# Shaping a minibinder, one step at a time

The target is a TonB C-terminal domain-containing protein.

Target sequence: MLQSLKLAFCAYLLVFSHSVSADDAELNRVAKKIKSQIEKSIKKSKAPLVGYCDVFIDLGYTQQAHAVVKKVSTLGDHELCKIAKRTIKQGNKYTYDVPERYIRIQITAR

Starting binder: NNDDDDDENERLFHRLMSELQEVIREARGLGPREGREAVRKEFVAAVEELSKHVSEDDVEFYAWRFIQEIEEYLQ

In silico complex, binder last:
């Protein structure tokens, strides 16, 4: 009986999060700035990097004027994602246009 | 290297994500209804496993990441 409640909660989360989401950099000022920062870091790396990295960021808005990076998580090419994680640190602050909690940034290198 | 590798939560997430991605690949060989059911079942299992090891706030973040992955399939 109680096990069924946990499964119902998970199914509720799935339904609640129904919207399709892709790279947020075209629609969110913070995502655009972060993507640019990571791309600059990749260009400064002289290594021949090829692949992609999905970067997922949890933003906090408890500060008055700024979005604050709370968590950074990545999925993809190990070397690209390593550069992304070194570039974007917990505690980094950004001015924002839309207070989105979660943002997704797609990084590609050829 | 040392600066990117000590988060047990990330390691668990990557393992569960890899398992989910395998189910998605297998689901492409099934009918649409059967494929969606298999993917949803695996998603629920992944969230349940995360909830045993991470805080509720972290579970929400990782569940959102799983949803990004399966939304492409569910379209």
């Amino acid at each position: 009986m109680l096990q069924s409640l946990k499964l119902a909660f998970c199914a509720y989360l799935l339904v609640f999060s129904h919207s399709v989401s892709a790279d947020d950099a075209e629609l969110n000022r913070v995502a655009k700035k972060i993507k640019s920062q990571i791309e600059k870091s990749i260009k400064k790396s002289k290594a021949p990097l090829v692949g992609y990295c999905d970067v997922f960021i949890d933003l906090g808005y408890t500060q008055q004027a700024h979005a604050v990076v709370k968590k950074v998580s990545t999925l993809g090419d190990h070397e690209l994602c390593k550069i992304a994680k070194r570039t974007i640190k917990q505690g980094n602050k950004y001015t924002y246009d839309v207070p989105e909690r979660y943002i997704r940034i797609q990084i590609t290198a050829r | 290297n040392n600066d990117d590798d000590d988060d047990e939560n990330e390691r668990l997430f990557h393992r569960l994500m890899s398992e989910l991605q395998e189910v998605i690949r297998e689901a492409r060989g099934l009918g649409p209804r059967e494929g969606r059911e298999a993917v949803r079942k695996e998603f629920v299992a992944a969230v349940e496993e995360l909830s045993k090891h991470v805080s509720e706030d972290d579970v929400e973040f990782y569940a959102w990441r799983f949803i990004q992955e399966i939304e492409e399939y569910l379209q």

Every structure and every effect on binding described here is computed, not measured.

## Step 1

What does Asn1→Asp/Glu60→Trp/Glu69→Leu/Ile70→Val do to the starting binder?

Result: Predicted affinity decreases sharply, and no reliable complex emerges. Glu60, on the binder's third helix, trades a salt bridge to target Arg101 for a bulky neutral ring, while the other positions start with little target contact. No single replacement can be blamed. The starting binder remains the parent, the best design so far.

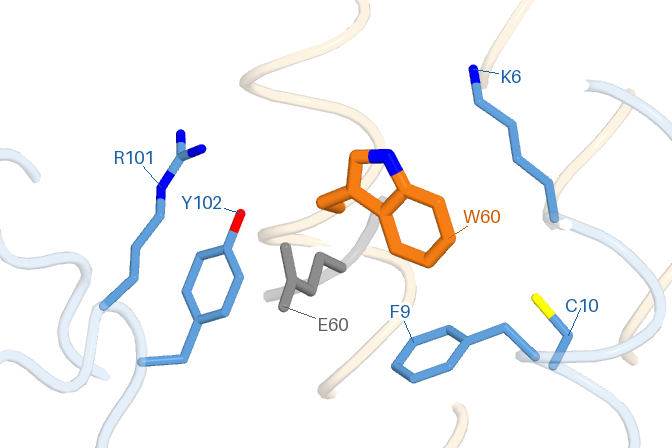
Glu60→Trp, with the old side chain gray, the new one orange and target residues, including Arg101 and Tyr102, blue. Only one of the repeated predictions is pictured each time, with dashes for its possible hydrogen bonds; the text counts only contacts that most of the models share.

## Step 2

How does Glu10→Leu/Glu48→Leu/Ile67→Val/Glu71→Leu fare?

Result: There is a large decrease in predicted affinity, and the binder's placement becomes uncertain. In the parent, Glu10 on the first helix hydrogen-bonds to target Ser73, and Glu71 to the backbone of target Ser21. Leucine side chains can make neither bond, which may contribute.

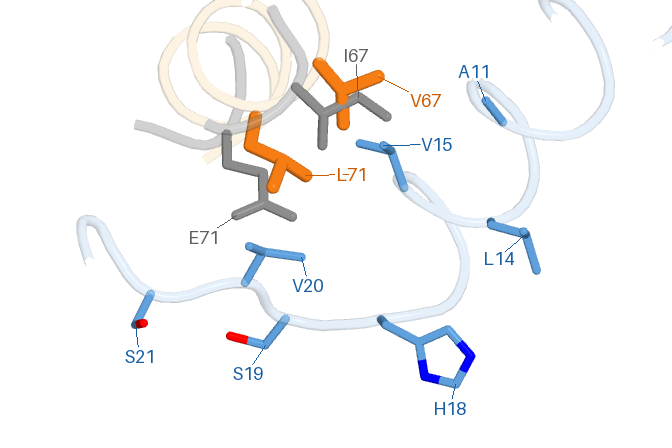
Glu71→Leu/Ile67→Val near target Leu14, Val20 and Ser21.

## Step 3

What follows from Arg65→Ile, on the third helix?

Result: Predicted affinity increases greatly, and this becomes the parent. Arginine lies against target Phe56 and Ser73, hydrogen-bonding to that serine and the Thr74 backbone. Isoleucine keeps only the Phe56 contact, where a compact hydrocarbon plausibly suits the aromatic ring better.

The binder also shifts, forming salt bridges from Asp57 to target Lys70 and from Glu72 to target Arg104, although Glu69 approaches the like-charged target Asp54.

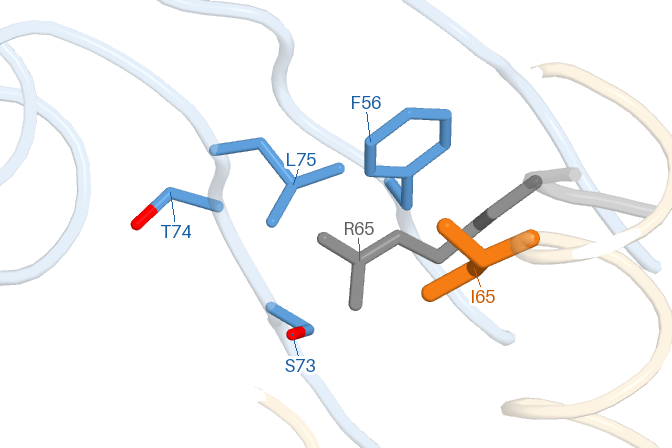
Arg65→Ile beside target Phe56, Ser73, Thr74 and Leu75.

## Step 4

What happens with Phe61→Asp, one helical turn away?

Result: Predicted affinity decreases steeply, leaving no dependable model of the complex. The parent's Phe61 nestles among target Phe56, Ile57, Asp58, Lys71, Ser73 and Tyr102. Aspartate probably fills this site poorly and would bring negative charge near the target's Asp58.

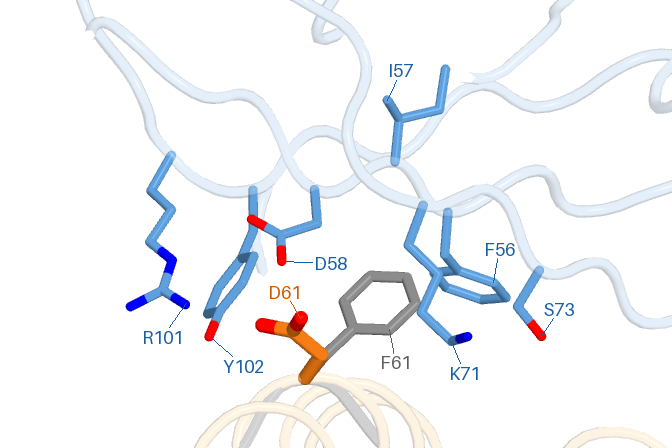
Phe61→Asp laid onto the parent's pose, among target Phe56, Asp58, Lys71 and Tyr102.

## Step 5

How does the binder respond to Tyr62→Pro?

Result: Its predicted affinity decreases. Tyrosine rests against target Lys71, whereas proline makes no lasting contact and may distort the third helix. As the binder moves, Glu60 meets target Tyr102, but Asp57 loses its salt bridges to target Lys70 and Arg101.

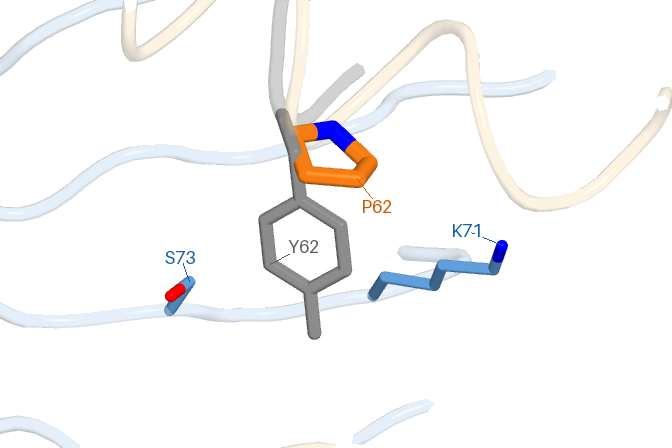
Tyr62→Pro near target Lys71 and Ser73.

## Step 6

What is the effect of Glu60→Ile/Glu71→Gln?

Result: Predicted affinity is essentially unchanged, so the parent stays. Position 60 exchanges its salt bridge with target Arg101 for packing against target Tyr102, perhaps an even trade. Glu71 only grazes the target in this parent, so glutamine has little to lose.

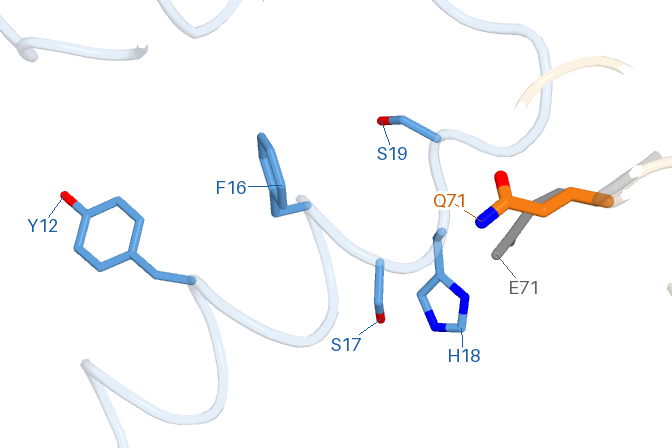
Glu71→Gln with target Tyr12, Phe16, His18 and Ser19.

## Step 7

Where does Phe61→Arg/Glu71→Gln lead?

Result: Predicted affinity decreases. Arg61 hydrogen-bonds to target Ser73 but gives up target Phe56 and Ile57 and puts positive charge beside target Lys71. The binder shifts and its salt bridges rearrange. Since Gln71 appears tolerated in step 6, arginine is the likelier cause.

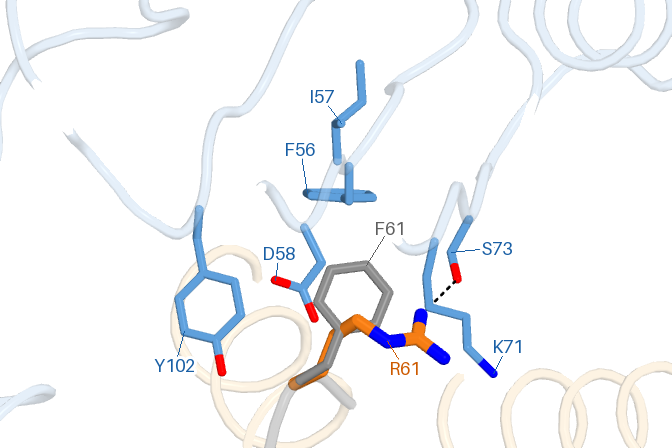
Phe61→Arg among target Phe56, Asp58, Lys71 and Ser73.

## Step 8

What comes of Phe43→Ile/Phe61→Asp?

Result: Predicted affinity decreases markedly, and the binder cannot be placed reliably. Phe43, on the second helix, has no persistent target contact. Asp61 alone has a similar effect in step 4, so it could account for this one.

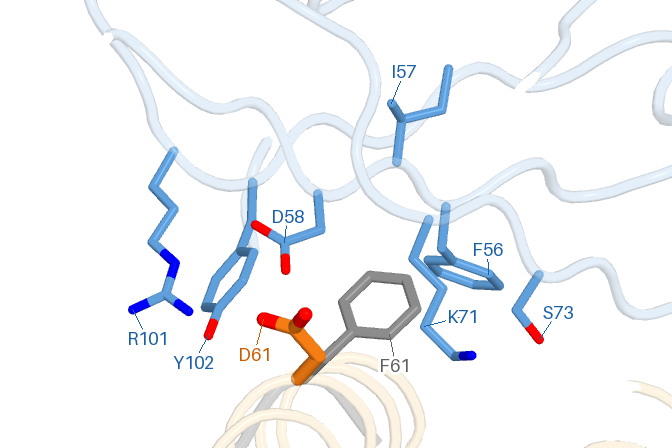
Phe61→Asp overlaid on the parent's pose, with target Phe56, Ile57 and Tyr102.

## Step 9

How does Val44→Glu/Glu60→Val/Phe61→Leu/Trp64→Met compare with the parent?

Result: A large decrease in predicted affinity comes with an unresolved binding arrangement. The parent's Trp64 lies against target Phe56, Tyr102, Ile103 and Arg104, extending the patch covered by binder Phe61. Leucine and methionine may be too small to stand in for these rings, though neither replacement is isolated.

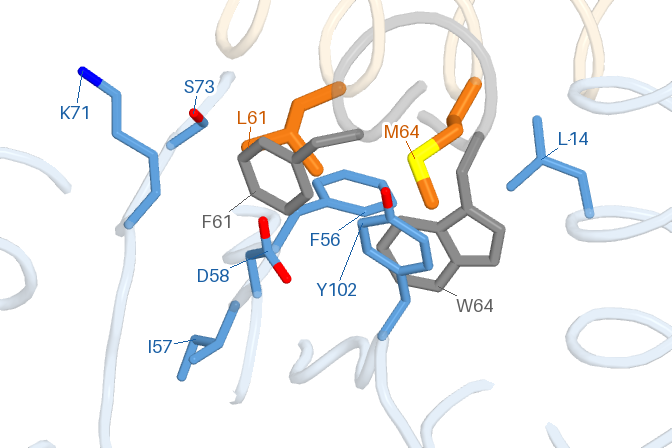
Phe61→Leu/Trp64→Met near target Phe56, Lys71 and Tyr102.

## Step 10

What does Val44→Glu/Glu72→Asp do?

Result: Predicted affinity increases, and both replacements pass into the parent. Position 44, on the second helix, has no stable target contact before or after. The shorter Asp72 keeps the salt bridge to target Arg104 but sits near the negative target Asp54. These contacts do not explain the gain.

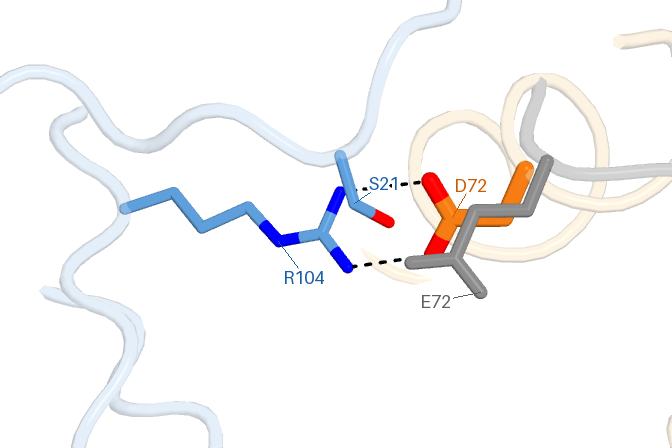
Glu72→Asp near target Ser21 and Arg104, with the earlier binder laid onto the variant's pose.

## Step 11

What happens with Glu8→Arg/Glu56→Pro/Glu60→Ala/Ile67→Thr?

Result: An increase in predicted affinity makes this the new parent. Ala60 gives up the salt bridge to target Arg101 and merely brushes target Tyr102, while the other positions hold no lasting contact in either form. That bridge appears dispensable, but the source of the gain is unclear.

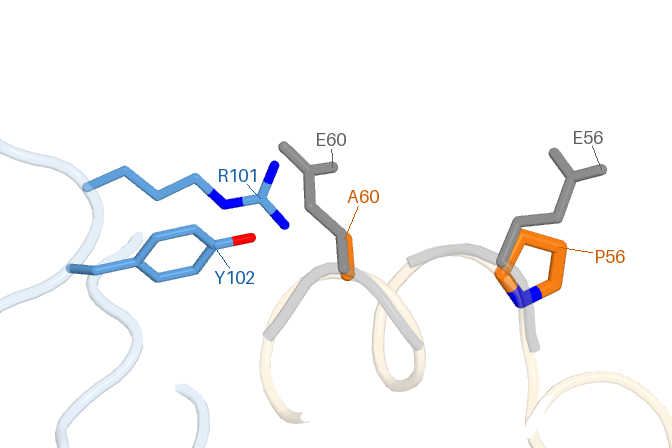
Glu60→Ala/Glu56→Pro with target Arg101 and Tyr102.

## Step 12

How does Phe13→His/Tyr62→Asn/Trp64→Glu/Gln68→Trp fare?

Result: Predicted affinity decreases greatly. In a shifted complex, Trp68 takes over the partners of Trp64, while Glu64 retains only target Tyr102. His13 loses the parent's packing against target Leu75, and Asn62 that against target Lys71. The relocated tryptophan apparently cannot offset the combined losses.

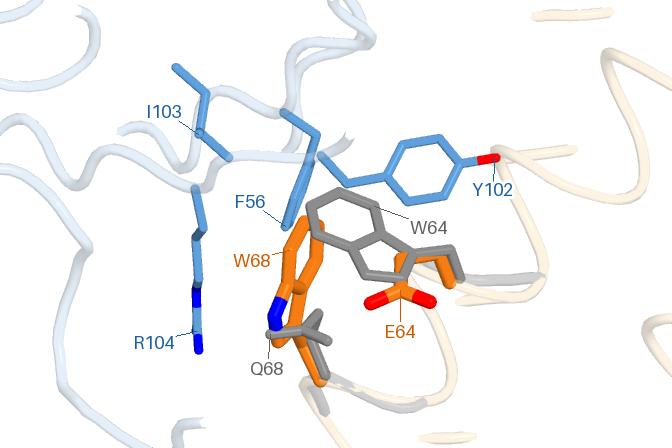
Gln68→Trp/Trp64→Glu near target Phe56, Tyr102, Ile103 and Arg104, with the parent laid onto the variant's pose.

## Step 13

What is the effect of Glu37→Ala?

Result: Predicted affinity holds about level, and the replacement is not kept. Neither side chain at this second-helix position engages the target consistently.

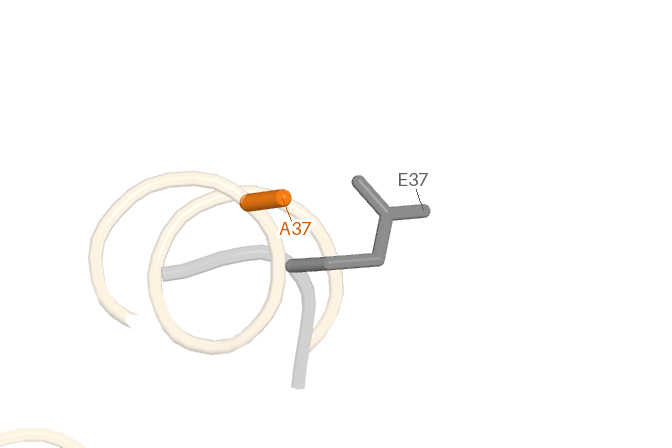
Glu37→Ala, with no target residue close enough to draw.

## Step 14

What follows from Glu10→Asp/Asp57→Tyr/Tyr62→Glu/Ile65→Tyr?

Result: Predicted affinity decreases sharply, with no trustworthy placement of the binder. All four positions contact the target in the parent, at its Ser73, Lys70 and Arg101, Lys71, and Phe56. Losing the salt bridges of Asp57, or crowding target Phe56 with Tyr65, could contribute, but the effects cannot be separated.

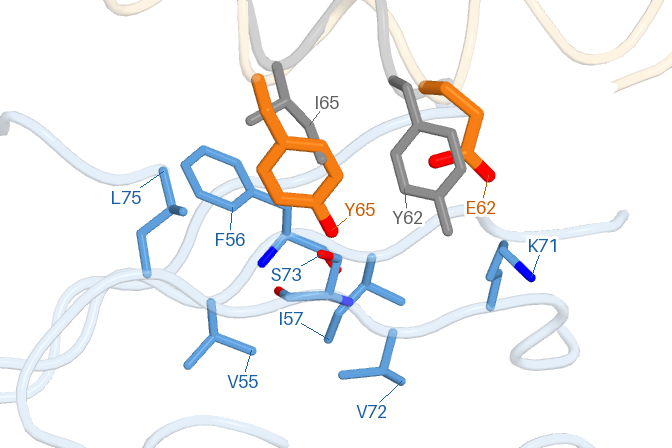
Ile65→Tyr/Tyr62→Glu laid onto the parent's pose, beside target Phe56, Lys71 and Ser73.

## Step 15

Where does His14→Met/Phe61→Leu/Tyr62→Asn/Asp72→Tyr lead?

Result: The decrease in predicted affinity is large. Met14 settles against target Leu75 as the binder shifts, but Leu61 misses target Phe56, Ile57 and Ser73. Asn62 releases target Lys71, and Tyr72 loses the bridge to target Arg104. Together these losses seem to outweigh the added packing.

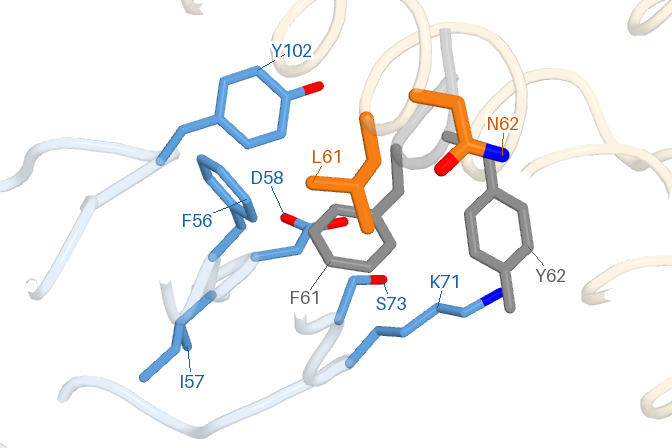
Phe61→Leu/Tyr62→Asn with target Phe56, Asp58, Lys71 and Tyr102.

## Step 16

What comes of Glu10→Asp/His14→Asn/Phe61→His/Asp72→Ile?

Result: Predicted affinity decreases steeply. In the repositioned binder, Asp10 forms a salt bridge with target Lys85, and His61 hydrogen-bonds to target Ser73 but loses target Ile57, Asp58 and Tyr102. Target Arg104 loses its contacts with binder positions 64 and 72. The new polar contacts appear to be poor compensation.

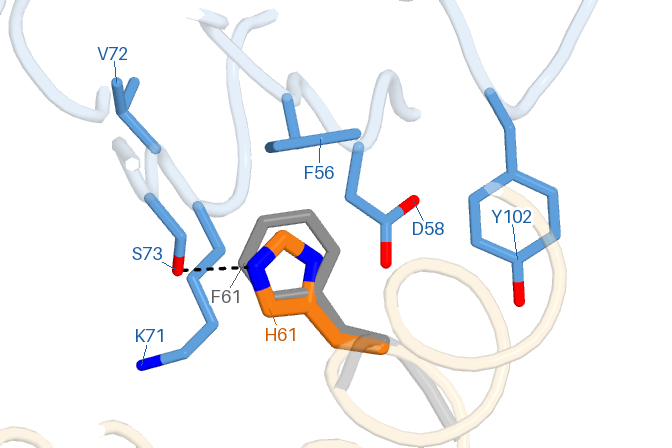
Phe61→His near target Phe56, Lys71 and Ser73, with the parent overlaid on the variant's pose.

## Step 17

How does Asp7→Glu/Glu37→Ala compare with the parent?

Result: Predicted affinity barely moves, and the parent is retained. Neither position holds on to the target before or after, and the first-helix replacement preserves its charge.

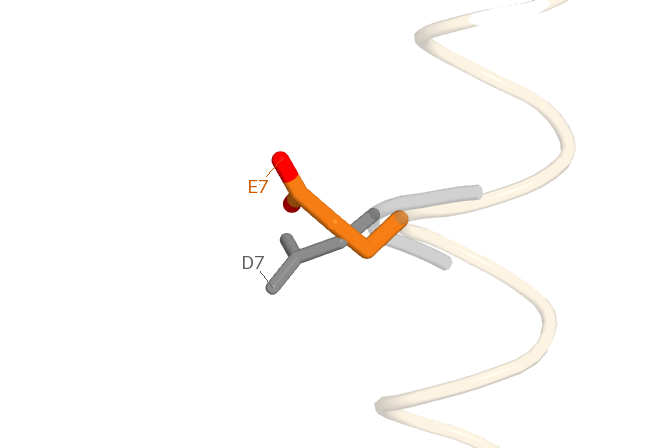
Asp7→Glu, with no target residue near enough to show.

## Step 18

What does Phe13→Thr, on the first helix, do?

Result: Predicted affinity decreases. Phenylalanine leans on target Leu75, a contact the small, polar threonine does not keep. The binder shifts, gaining contacts with target Thr74 and Val20 but losing Glu10's hydrogen bond to target Ser73 and the packing of its own Asp58 and Tyr62 against target Lys71. The ring may therefore help orient the whole binder.

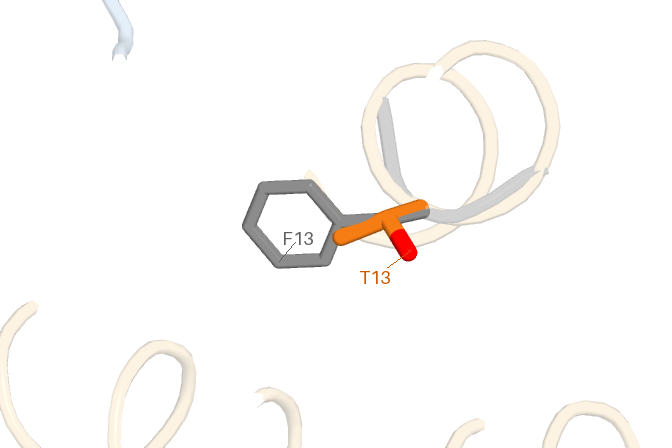
Phe13→Thr, with the parent laid onto the variant's pose and no target residue close enough to draw.

## The best design and what the target favors

The best design comes from step 11 and has a far higher predicted affinity than the start. It carries Glu8→Arg/Val44→Glu/Glu56→Pro/Glu60→Ala/Arg65→Ile/Ile67→Thr/Glu72→Asp.

Final binder: NNDDDDDRNERLFHRLMSELQEVIREARGLGPREGREAVRKEFEAAVEELSKHVSPDDVAFYAWIFTQEIEDYLQ

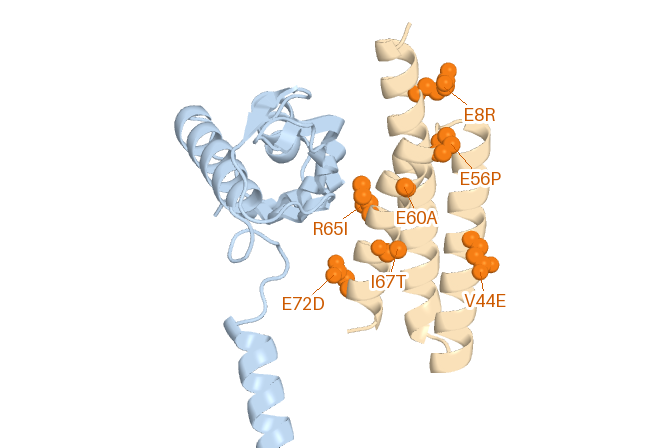
The whole final complex, with the target pale blue, the binder pale orange and side chains that differ from the start as orange spheres.

The predictions favor a hydrophobic face on the binder's third helix, laid across the target's strands around Phe56 and Tyr102. Phe61 is its center, with aromatic Trp64 and aliphatic Ile65 alongside and Gln68 extending the contact. Single replacements support Phe61 and Ile65, whereas the case for Trp64 rests on combined ones. On the flanks, the favored arrangement has Tyr62 against target Lys71, and hydrophobic Phe13 and Met17 against target Leu75.

Acidic binder residues line the modelled rim: Asp6 and Asp58 pair with target Lys71, Asp57 with target Lys70 and Arg101, and Asp72 with target Arg104, while Glu10 hydrogen-bonds to target Ser73. Position 60 does not appear to need a charge.

The predictions disfavor a charge of either sign at binder position 61, proline at 62, a small polar residue at 13, and combinations that strip several aromatic side chains from their places in the interface.